# Design review: a nanobody against a YCII-related domain-containing protein

The starting design was a 112-residue nanobody (VHH), modelled against a largely helical surface of a YCII-related domain-containing protein from Actinomycetes.

Target sequence: MSHFAVELVYGPDRARLEEVRPAHREYAKRLAEEGVLLAGGPWADDSGAMLVYSATDVDELRGVLDADPYTPAGVIEKVTIREWTPRTGQWL

Starting design: EVQLVESGGGLVQAGGSLRLSCVASGITVSTAVMAWYRQPPGNERDWVATIYKSIPIYADSVKGRFTVSRDNAKNTLYLQMNSLEPEDTATYYCWDIRNDIWGQGTLVTVSS

Modelled complex:
Amino acid sequence: MSHFAVELVYGPDRARLEEVRPAHREYAKRLAEEGVLLAGGPWADDSGAMLVYSATDVDELRGVLDADPYTPAGVIEKVTIREWTPRTGQWL
Amino acid sequence: EVQLVESGGGLVQAGGSLRLSCVASGITVSTAVMAWYRQPPGNERDWVATIYKSIPIYADSVKGRFTVSRDNAKNTLYLQMNSLEPEDTATYYCWDIRNDIWGQGTLVTVSS
């Protein structure tokens, strides 16, 4: 299993984003329960989000991200993925 | 060649049920990231549901009434629609998100 840091940049349709947000949060909760999403949340200005995932590889992670309700709703402008090695932290 | 073909639409009374099918060729439904969308007359396409592996997620407007499932042997995605309302009237599309492939759509009309 590898760990990935993901940044989301939200698109301009704020009404659509808020409409889909409950479904996104339900999906995130289920991923957390399965050990796939380790941490996640929006930036303070709500311009996007930072999330940490556990997956076997980047191809599996892309499938997880594509299934996020935000993706088919068209509310994500940009996704950045970086493989990450968690070393130190109270949440580790 | 990748194709998605929806079927099962029609006219149904409020409170009724329909099952839509999306038959895929050129991809494997069991490993795909797929979604159902609908376009009400004169409106934009709205997300209905997404499925990846064994995790279906639904829009609030259909949660509890609609169920997504797959038949891997038939390479088919289903949308079971129960307790239909006039507001569910739309053309329904399946979408292969990763390949950006859409079906032609199937019309569902819910009468009062």

All structures and all effects on binding were computed rather than measured. Numbering runs sequentially along each chain, without an antibody scheme.

The binder's V33 (CDR1), T50 and Y52 (CDR2) gathered around target A67, while I55 and I57 (CDR2) lay against target Y27 and R30. Framework residues Y37 and W47 joined W95 (CDR3) around target P72, and I97 (CDR3) met target D66. Salt bridges linked binder K53, K63 and R98 to target E60, E26 and D66, respectively.

Each variant was made from the current lead, meaning the best design up to that point.

## R98K

Checked in silico, R98K in CDR3 looked like a downgrade. The arginine had rested against target D66 and formed a salt bridge with it. Lysine kept the charge, but the variant could not be placed reliably. Arginine's broader hydrogen-bonding group may have mattered in this background.

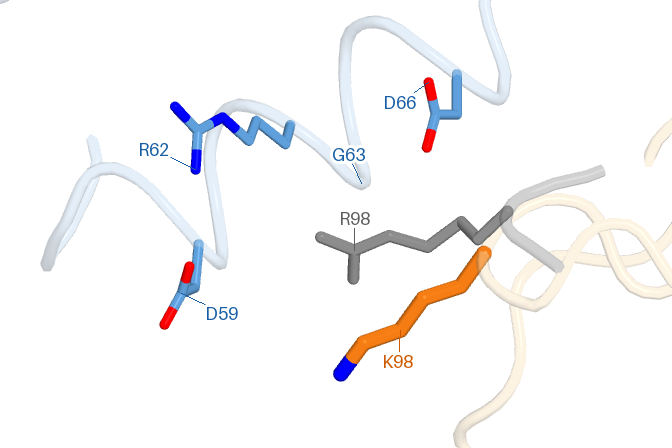
R98K near target D59, R62, G63 and D66, with the old side chain in gray, the new one in orange and target residues in blue. These views use one predicted model apiece and draw its polar contacts as dashes; the description keeps to bonds found in a majority of the models.

## V33I

With V33I applied, predicted binding was reduced. The CDR1 valine had fitted against target G63, D66 and A67, and no dependable binding mode emerged with isoleucine. One extra carbon may have been too much so near the helix.

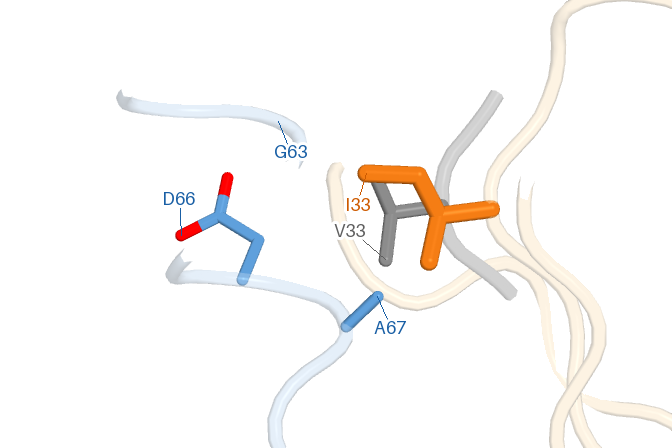
V33I beside target G63, D66 and A67.

## I55H

The I55H variant's computed affinity sank below that of the current lead, still the starting design. The isoleucine had contacted target Y27, R30 and E34, whereas the variant's placement was uncertain. A polar ring probably suited the tyrosine and the neighbouring side-chain carbons less well.

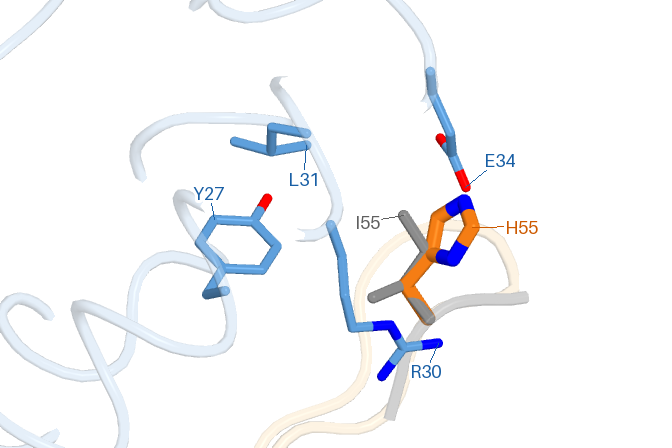
I55H laid onto the earlier design's pose, with target Y27, R30, L31 and E34.

## I57S

Relative to the current lead, I57S was predicted to make a far better binder, and it was carried forward. Isoleucine had pressed against target A23, Y27, R30 and P69, while serine only grazed Y27, A67 and P69. Reduced contact does not itself explain the gain, although shedding bulk may have let the surrounding interface settle.

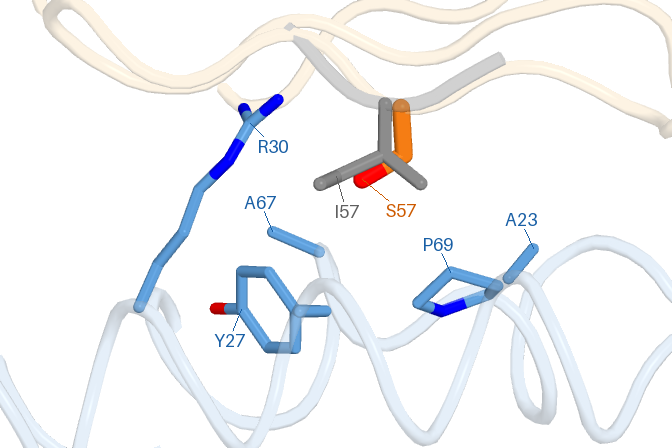
I57S among target A23, Y27, R30, A67 and P69.

## V33G

Where V33G was made, modelled affinity slipped. Glycine kept none of valine's steady contacts with target G63, D66 and A67. Binder R98 gained contact with target R62, but binder I97 lost the contact it had by then made with target P72. Together with V33I, this suggested a space about the size of valine.

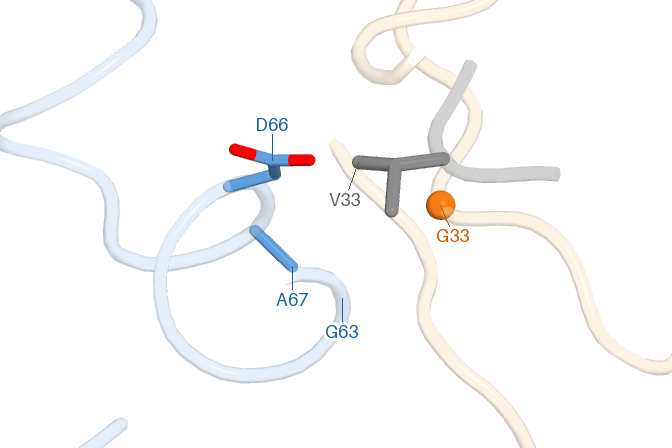
V33G beside target G63, D66 and A67.

## I55K

The I55K variant's affinity was estimated to be far lower than that of the current lead. In that lead, I55 leaned on target Y27 alone, and lysine yielded no trustworthy complex. As with histidine, losing a hydrophobic partner for Y27 was a plausible cause, perhaps compounded by positive charge near target R30.

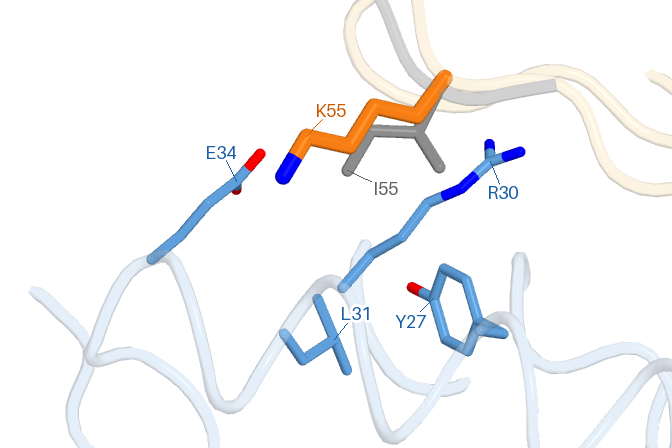
I55K laid onto the earlier design's pose, with target Y27, R30, L31 and E34.

## T50K

In silico, T50K looked like a major downgrade. The compact CDR2 threonine had sat against target A67, and the lysine variant found no convincing orientation. A long, charged side chain probably could not be accommodated there.

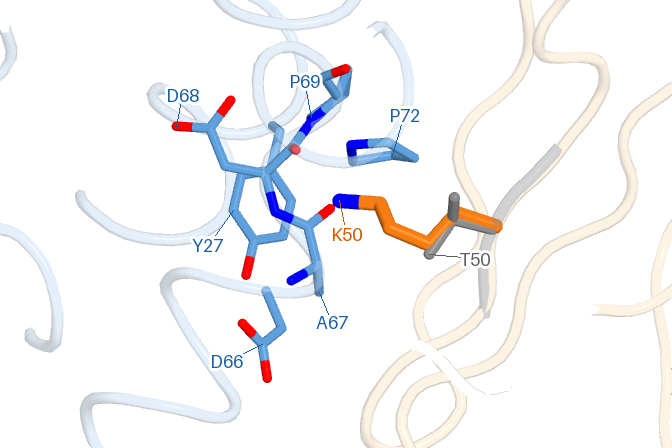
T50K superimposed on the earlier design's pose, near target D66, A67, D68 and P69.

## P56T

With P56T applied in CDR2, binding was predicted to improve, and the variant became the current lead. Threonine retained proline's backbone hydrogen bond to target R30, and neighbouring binder S57 gained a hydrogen bond to the same arginine. Removing proline's ring may have freed the loop to adjust.

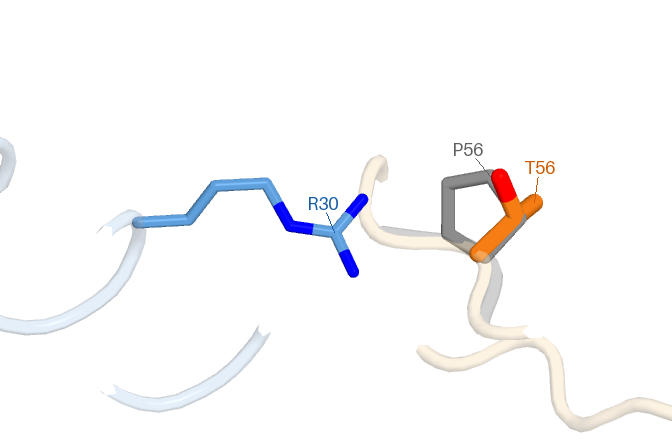
P56T next to target R30.

## W95F

The W95F variant's computed affinity rose above the current lead's, so the replacement was kept alongside I57S and P56T. Tryptophan had contacted target P72, but phenylalanine had no consistent target partner. The hydrogen bonds from binder T56 and S57 to target R30 also disappeared. These losses left the improvement unexplained.

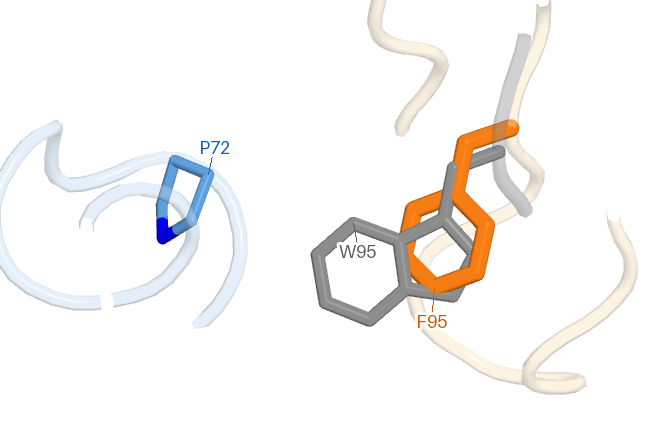
W95F near target P72.

## R98K with P56T, I57S and W95F

Relative to the current lead, R98K now gave a roughly equivalent binder in the prediction and was not adopted. The salt bridge to target D66 dwindled to a glancing contact. The same replacement had set back the starting design, so its cost apparently depended on the rest of the binder.

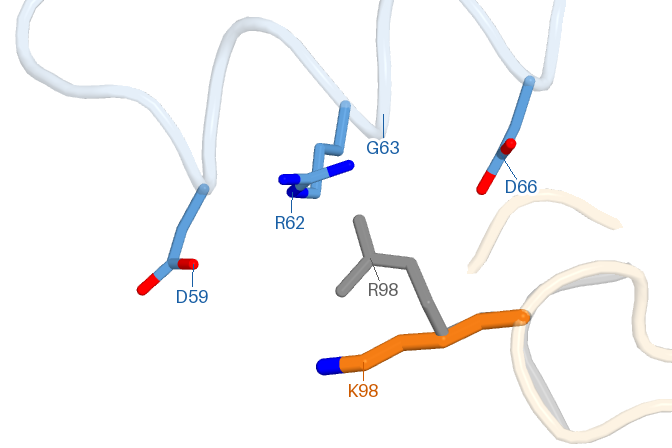
R98K near target D59, R62, G63 and D66.

## Y58F

Where Y58F was made, predicted affinity was preserved, and the current lead stood. Both rings merely brushed target A23, suggesting that this CDR2 hydroxyl contributed little to the interface.

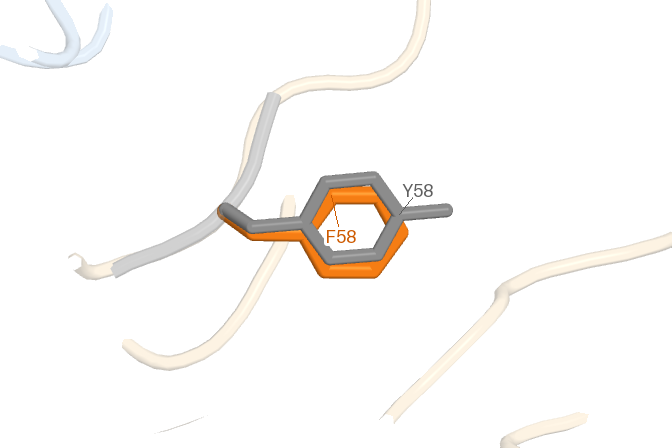
Y58F, with no target residue close enough to be drawn.

## I97F

The I97F variant's affinity was estimated to be close to the current lead's, and isoleucine stayed. Phenylalanine covered the same target residues, D66 and P72, although binder R98 lost its salt bridge to D66. The site seemed to accept a larger hydrophobic group without net benefit.

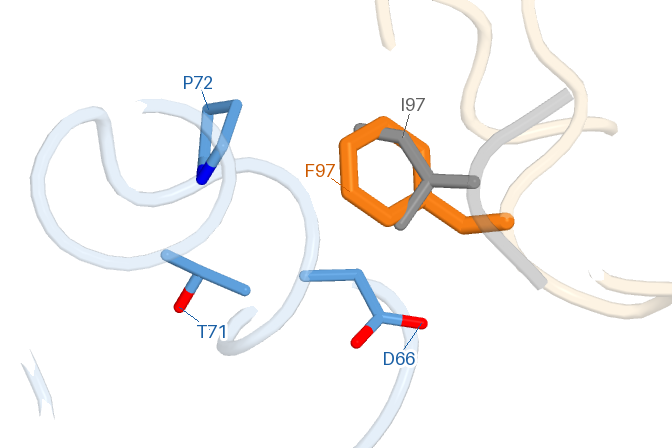
I97F beside target D66, T71 and P72.

## T50Y

Evaluated computationally, T50Y looked like a severe downgrade. Threonine's contact with target A67 gave way to a poorly defined complex. Tyrosine and lysine differ chemically but are both much larger than threonine, making crowding the likeliest shared explanation.

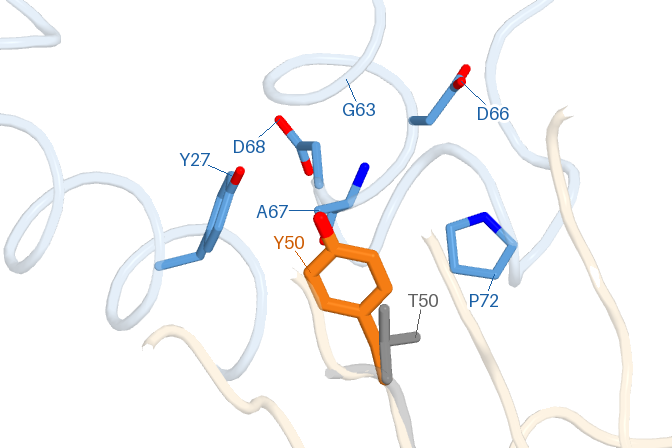
T50Y superimposed on the earlier design's pose, near target Y27, G63, D66 and A67.

## I97K

With I97K applied, binding was expected to weaken, and the variant was set aside. Lysine still reached target D66 but formed no salt bridge with it, and it gave up isoleucine's contact with target P72. Binder R98 also came close to the like-charged target R62. Lost nonpolar contact and charge repulsion could both have contributed.

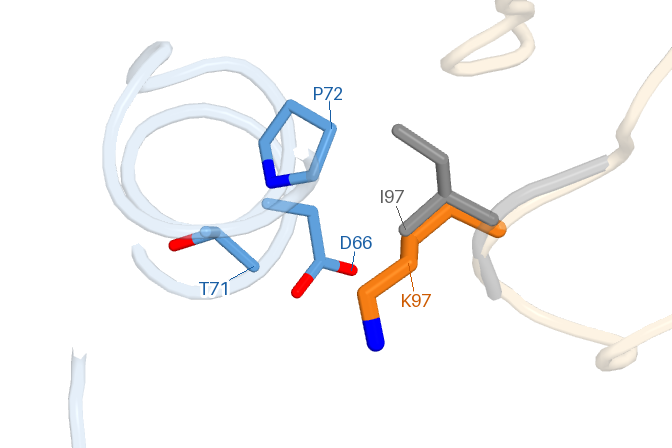
I97K beside target D66, T71 and P72.

## R98L

The R98L variant's modelled affinity fell far below the current lead's. Leucine could not reproduce the salt bridge to target D66, and no reliable arrangement was found. Since lysine had been tolerated in this same lead, positive charge or polarity here probably mattered more than one precise salt bridge.

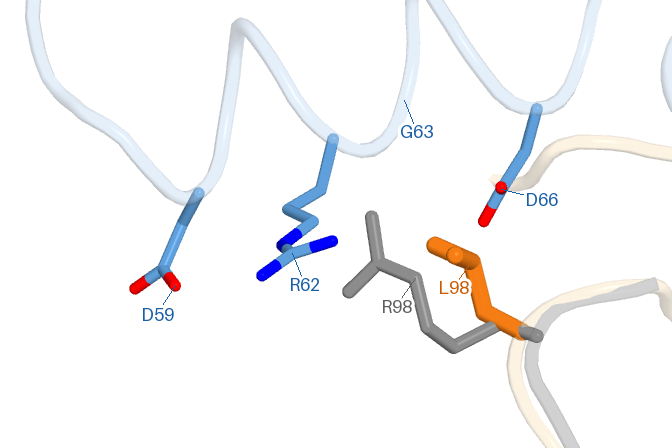
R98L near target D59, R62, G63 and D66.

## Y52W

Y52W was predicted to make a binder about equal to the current lead and was not retained. Tryptophan lay across target G63, V64 and A67, as tyrosine had. Binder W47 gained contact with target V20, while binder K53 lost its salt bridge to target E60. Either ring seemed to suit this patch, and the other changes may have offset each other.

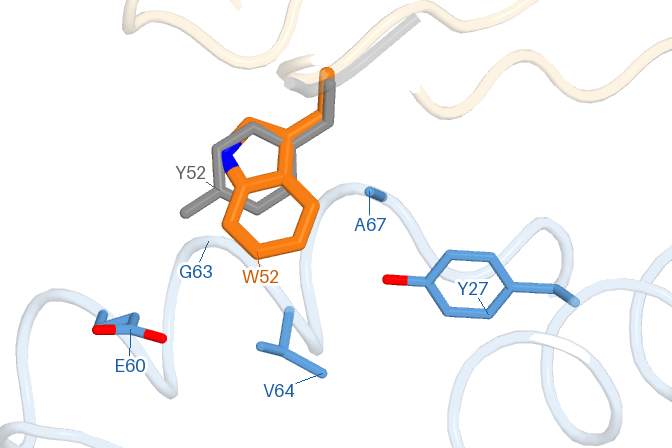
Y52W among target Y27, E60, G63, V64 and A67.

## The design combining P56T, I57S and W95F

The best design overall carried these three replacements and was predicted to bind far better than the start.

Final design: EVQLVESGGGLVQAGGSLRLSCVASGITVSTAVMAWYRQPPGNERDWVATIYKSITSYADSVKGRFTVSRDNAKNTLYLQMNSLEPEDTATYYCFDIRNDIWGQGTLVTVSS

Its interface was modelled with confidence. It retained the contacts around target A67 and the original salt bridges, and framework D46 also paired with target R16. Binder S57 rested on target P69, and binder I97 spanned target D66 and P72.

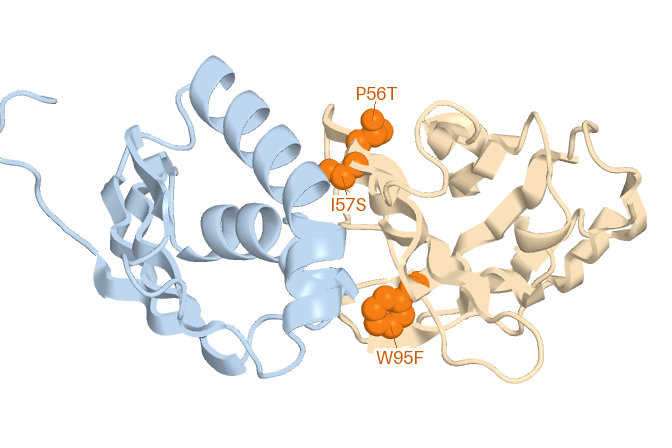
The whole final complex, with the target in pale blue, the binder in pale orange and side chains that differ from the start as orange spheres.

## What this target wants from a binder

The predictions favored a close fit against the target helix bearing G63 to A67: valine at binder position 33, compact threonine at 50 and an aromatic ring at 52. They also favored hydrophobic side chains at 55, facing target Y27, and at 97, facing target P72. Position 98 did best with a positive residue near target D66, arginine being the safer choice across backgrounds.

Binder Y37 and W47 held target P72, and binder D46, K53 and K63 supplied salt bridges. None was replaced, so their importance was inferred from contacts alone.

The predicted gains came from serine at 57, which gave the largest, threonine at 56 and phenylalanine at 95. Two of these reduced both side-chain size and direct contact, so more contact was a poor guide to improvement. The predictions argued most strongly against bulky residues at 50, lysine at 55 and leucine at 98, and also against resizing 33, histidine at 55 and lysine at 97.